A binder for this site had to solve a mixed chemical problem: cover a patch of nonpolar side chains on a helical surface while accommodating the positive and negative charges around it. The target was a Mg chelatase-related protein C-terminal domain-containing protein from the Microgenomates group. All structures and binding effects here are predictions, not measurements, and may be mistaken.

Target sequence: MTIDELLPRVEYSALLCLNRASEQFAFSYRRYESMLRISYTIASLDQSDIVTKHQLLEALQYREQRI

Starting design, a 94-residue minibinder: ESIDFRKFNYRDSLEEFIAVVRRLREQLRKASPEEKLELIADFVVAAANGYPEDLYALVRAVLRRLMPNVSDEDVERVYRIVKRYFEEALEEER

Predicted starting complex, target first:
């Protein structure tokens, strides 16, 4: 599943948060894709049909804990 | 009956990924504590598509869902298992 296939499954408000973080922290394409993939994994663990804002924010939070 | 999560293609659909998670949860109920960490590490390897920095975020997210009472020590153990797997894979790819 390519990034183009993942994006339609992502809630609009979640995309806004990811794009904002990407601009603030200057994400590479690889890092941007990684955040989407991590949040996609979180959605599967929550049995969710979509990637929500909460799930994406959680992925971003864990990344910050290592920096 | 055991699932080799490394054989699953997690790129097929969210619905298929959700189904794999259900099967993982079933195996975790039967597993010993040490087996649980190994099963979760295998799942993380299959789900991951990044370098160690992104890997920690994935490990934390997965363990919070599958073992909410996990210790910080066990989080680090799972992270190291998965990181070592990717380091060995990178050596093979050269």
């Amino acid at each position: 599943m390519t990034i183009d296939e993942l994006l339609p499954r992502v809630e609009y408000s979640a995309l806004l948060c990811l794009n904002r973080a990407s601009e603030q922290f200057a994400f590479s394409y690889r890092r941007y894709e990684s955040m989407l993939r991590i949040s996609y994994t979180i959605a599967s663990l929550d049995q969710s049909d979509i990637v929500t804002k909460h799930q994406l924010l959680e992925a971003l939070q864990y990344r910050e804990q290592r920096i | 009956e055991s699932i080799d999560f490394r054989k699953f293609n997690y790129r097929d659909s969210l619905e298929e990924f959700i189904a794999v998670v259900r099967r993982l949860r079933e195996q975790l109920r039967k597993a010993s504590p040490e087996e649980k960490l190994e099963l979760i590490a295998d799942f993380v390897v299959a789900a991951a598509n990044g370098y160690p920095e992104d890997l920690y975020a994935l490990v934390r997210a997965v363990l919070r869902r599958l073992m909410p009472n996990v210790s910080d020590e066990d989080v680090e153990r799972v992270y190291r298992i998965v990181k070592r797997y990717f380091e060995e894979a990178l050596e093979e790819e050269r």

The binder's first helix lay along target Y40, S44 and L45. Its third helix covered target I38, T41, I42 and Y62, with salt bridges at either end. Each round edited the binder and was compared with the parent, the best design up to that point.

Round 1 combined E53→W and L66→Y in the third helix, and was computed to be unfavorable. In the parent, E53 formed a salt bridge with target R31 and L66 rested on target L45. Losing the charge or crowding the leucine could have hurt, but the variant could not be placed reliably enough to tell.

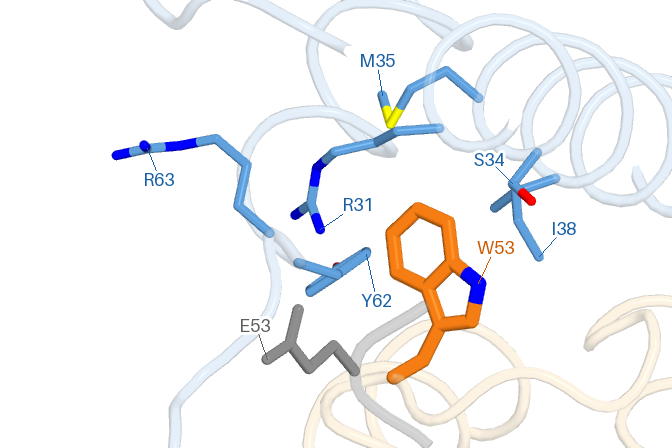
E53→W near target R31, S34 and M35, with the old side chain gray, the new one orange and target residues blue. Dashes in these pictures mark polar contacts in a single prediction; the text follows the consensus of the predictions, so the two can differ.

Round 2 made I18→R, D54→E and Y79→W, which together were computed to be neutral. R18, in the first helix, reached target D49 and the S48 backbone. The longer E54 kept the salt bridge to target R31 and added one to R63. However, W79 left target R66, and binder E53 lost its salt bridge, so gains and losses may have canceled.

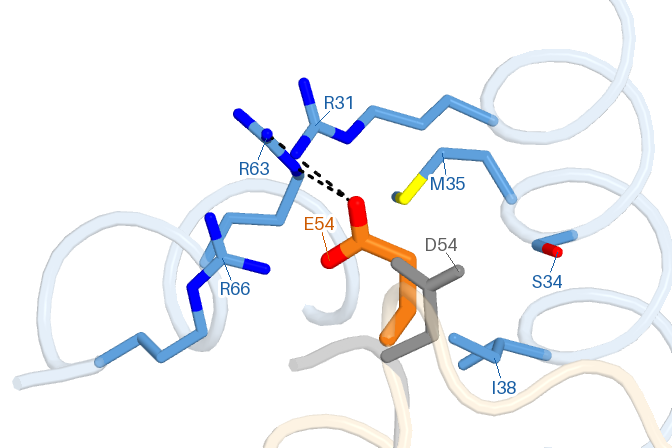
D54→E beside target R31, S34, I38 and R63.

In round 3, L14→Y, N49→D and A57→S were computed to be unfavorable. L14 had nestled against target Y40 and its neighbors, the loop residue N49 against target R37, and A57 against target Y62. With no dependable model of the new complex, the cause remained open.

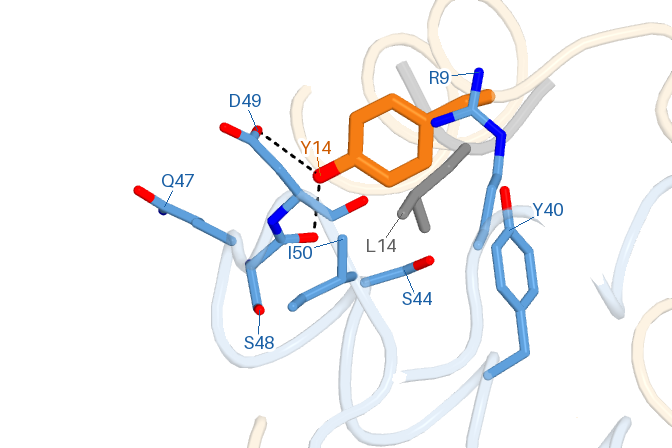
L14→Y near target Y40, S44, D49 and I50.

Round 4 tried I18→Q alone. It was computed to be favorable and became the parent. Isoleucine had leaned on target S44 and Q47, whereas glutamine hydrogen-bonded to target Y40. An amide plausibly suited these polar surroundings better, even though binder L14 gave up some contacts.

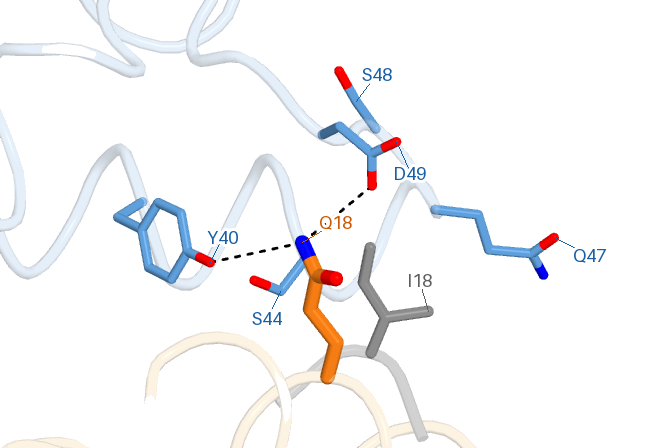
I18→Q among target Y40, S44 and Q47.

R25→Y and Y56→D, in round 5, were computed to be favorable, and both were kept. In the first helix, Y25 preserved the hydrogen bond to the backbone of target L45 and also packed against that residue. In the third, D56 traded contact with target I67 for a salt bridge to R66. Binder E53 and D54 also shifted from target R31 to R37, with E53 reaching R30 too. Either edit could have driven the gain.

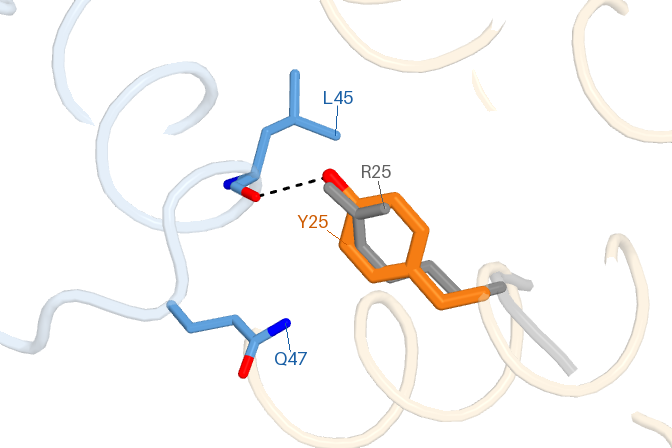
R25→Y beside target L45 and Q47.

Round 6 brought D12→K, L14→P and F17→I, a set computed to be favorable and carried forward. The loop residue K12 made a new backbone-to-backbone hydrogen bond with target M1. P14 retained leucine's contacts with target M1, E5, R9 and Y40, and proline is often comfortable near the start of a helix. I17 kept target Y40 and T41 while exchanging S44 for M1. Together they seemed to secure the target's N-terminus.

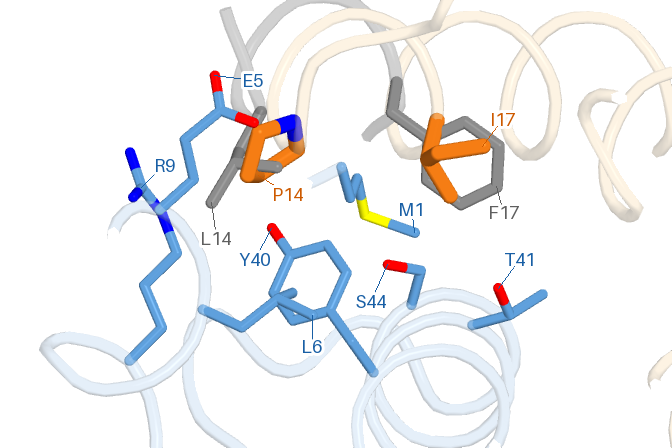
L14→P and F17→I against target M1, E5, R9, Y40 and T41.

For round 7, V21→N, R64→Y and R65→E were computed to be strongly unfavorable. N21 hydrogen-bonded to target S44 but gave up valine's nonpolar contact with L45, while Y64 settled against target Y62. R65 had paired with target D46 and E58, so glutamate now put a negative charge beside those acids. Repulsion was a likely contributor, although it was not tested separately.

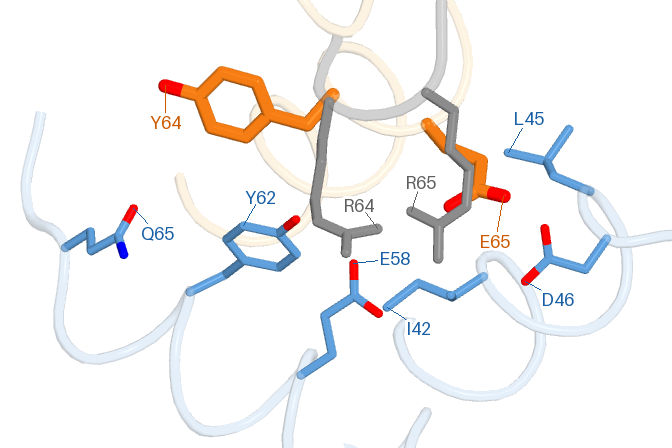
R65→E and R64→Y near target L45, D46, E58 and Y62.

Round 8 paired Q18→P with R64→K, and the result was computed to be strongly unfavorable. P18 lost the hydrogen bond to target Y40, and binder K12 and P14 lost contacts as well. Proline lacks a backbone NH and, this far into a helix, may have distorted it. K64 lay against target Y62, which arginine had only grazed.

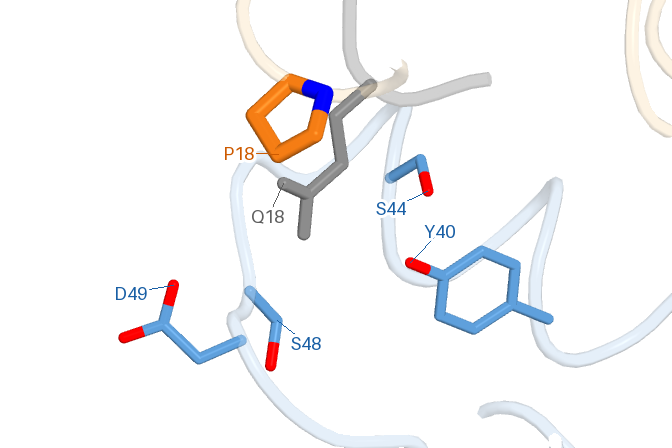
Q18→P near target Y40 and S44.

In round 9, the fourth-helix edits E76→D and Y79→A were computed to be strongly unfavorable. The shorter D76 lost glutamate's salt bridge to target R66. Y79 had no lasting target contact in this parent, but its ring may have supported the binder's fold. The binder shifted position, and K12 and P14 let go of target M1.

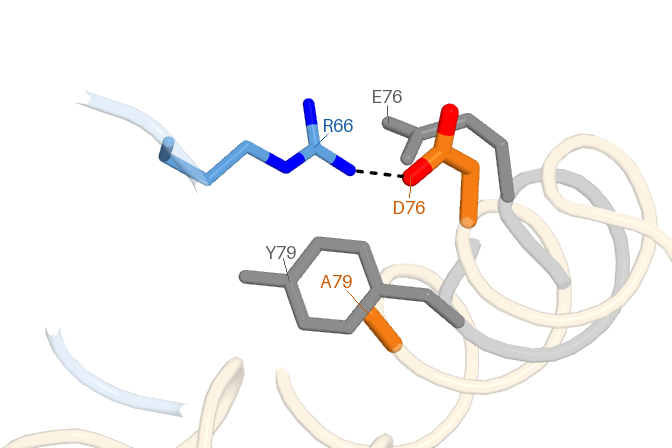
E76→D and Y79→A with target R66.

Round 10 introduced E15→P and I17→N in the first helix, computed to be unfavorable. Proline removed a salt bridge to target R9. Asparagine offered a hydrogen bond to target Y40 in place of isoleucine's packing on M1, Y40 and T41. The binder again moved, and the new contacts apparently did not repay the losses.

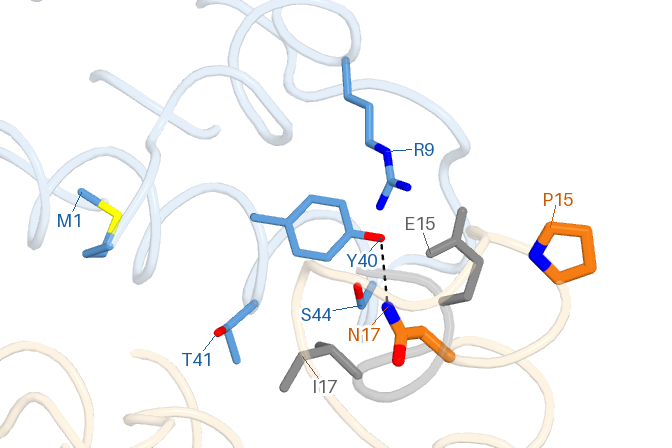
I17→N and E15→P near target M1, R9, Y40 and T41.

Round 11 tested R64→K by itself, and it was computed to be neutral. Both side chains were positive and only brushed target E58 and Y62. Since the parent was the same as in round 8, this pointed to Q18→P as the source of that large loss.

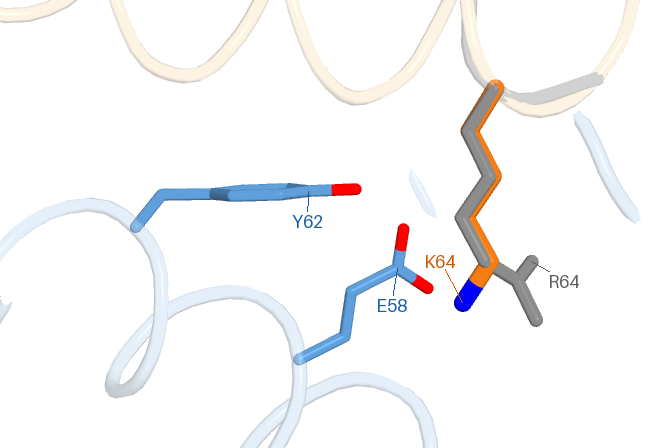
R64→K beside target E58 and Y62.

L39→I and V62→A, in round 12, were computed to be favorable and gave a new parent. Position 39, in the second helix, had no persistent target contact before or after. A62 drew back from target L45, as did binder Y25, while binder F43 regained target T41. The contacts did not readily explain the improvement, though the helices may have settled together differently.

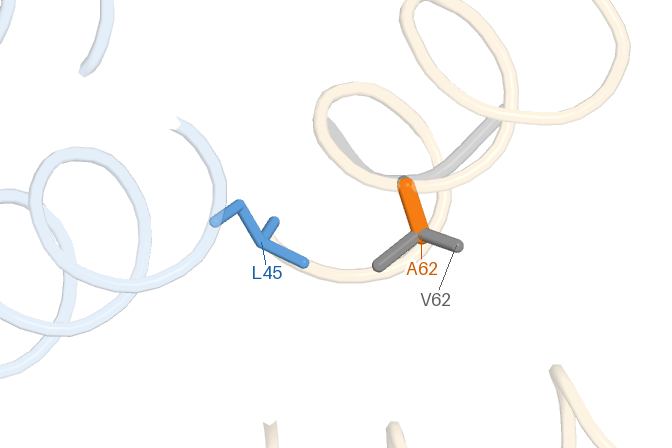
V62→A next to target L45.

Round 13 restored two starting residues with Q18→I and Y25→R, and was computed to be unfavorable. R25 still bonded to the backbone of target L45. I18 turned from target Y40 toward Q47 and D49, and binder K12 and I17 lost target M1. This was consistent with the preference for glutamine in round 4, though arginine may have contributed.

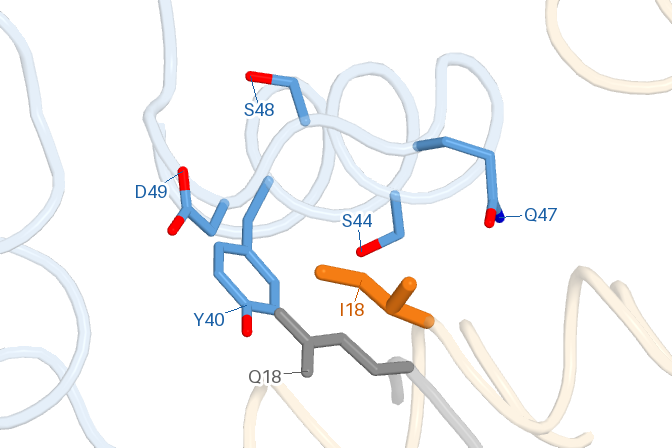
Q18→I near target Y40, Q47 and D49.

In round 14, Y25→M and F43→H were computed to be strongly unfavorable. Methionine could not reproduce tyrosine's hydrogen bond to the backbone of target L45. In the second helix, the smaller, more polar histidine lost phenylalanine's contact with target T41 and L45. Both edits thus loosened the cover around the same leucine.

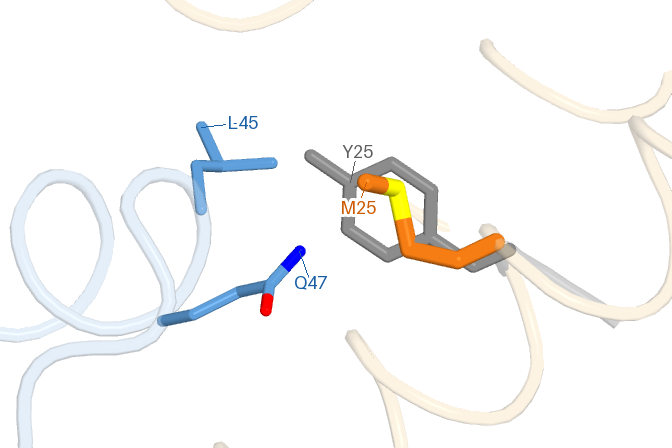
Y25→M beside target L45 and Q47.

Round 15 made Y51→R and E53→D, a pair computed to be strongly unfavorable. The loop tyrosine had lain against target R37, where arginine now placed a like charge. D53, shorter than glutamate, lost the salt bridges to target R30 and R37. Repulsion and lost reach probably both mattered.

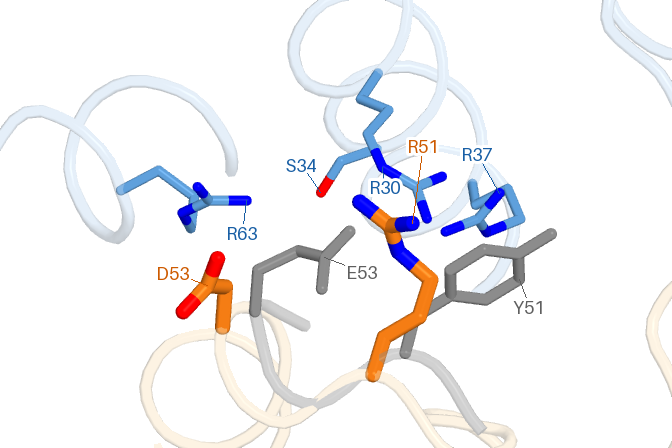
E53→D and Y51→R near target R30, R37 and R63.

Y10→R, V21→A and L63→G, in round 16, were computed to be strongly unfavorable. R10, in a loop, only skimmed target M1. A21 kept target S44 but no longer reached L45. Position 63 made no steady target contact either way, yet glycine could have weakened the third helix and the binder's core.

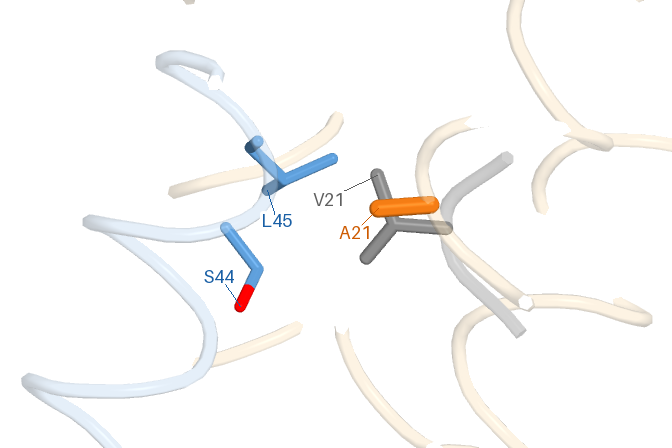
V21→A beside target S44 and L45.

The best design overall came from round 12 and was computed to be far more favorable than the start, with a confidently predicted interface. It carried D12→K, L14→P, F17→I, I18→Q, R25→Y, L39→I, Y56→D and V62→A.

Final design: ESIDFRKFNYRKSPEEIQAVVRRLYEQLRKASPEEKLEIIADFVVAAANGYPEDLDALVRAALRRLMPNVSDEDVERVYRIVKRYFEEALEEER

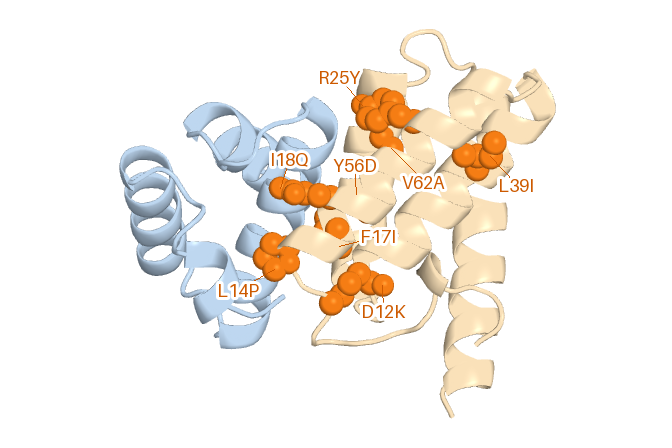
The whole final complex, with the target pale blue, the binder pale orange and side chains that differ from the start as orange spheres.

So what did this target want? The predictions favored a nonpolar center, with binder V21, F43, A57, L58 and A61 covering target I38, T41, I42 and L45. Along the first helix, they favored P14 and I17 near target M1 and Y40, the backbone of K12 paired with M1, and hydrogen bonds from Q18 to target Y40 and from Y25 to the L45 backbone. At the edges, they favored complementary charge: binder E15 facing target R9, E53 and D54 facing the R30 and R37 region, and R65 facing D46 and E58. Position 64 accepted either arginine or lysine.

The predictions disfavored like charges near target R37, D46 or E58, shortened acids that lost their partners, smaller or polar replacements at binder 21 and 43, proline at 18 and glycine within the third helix. Most of these came from combined edits, so they are inferences about what to avoid, and none was tested experimentally.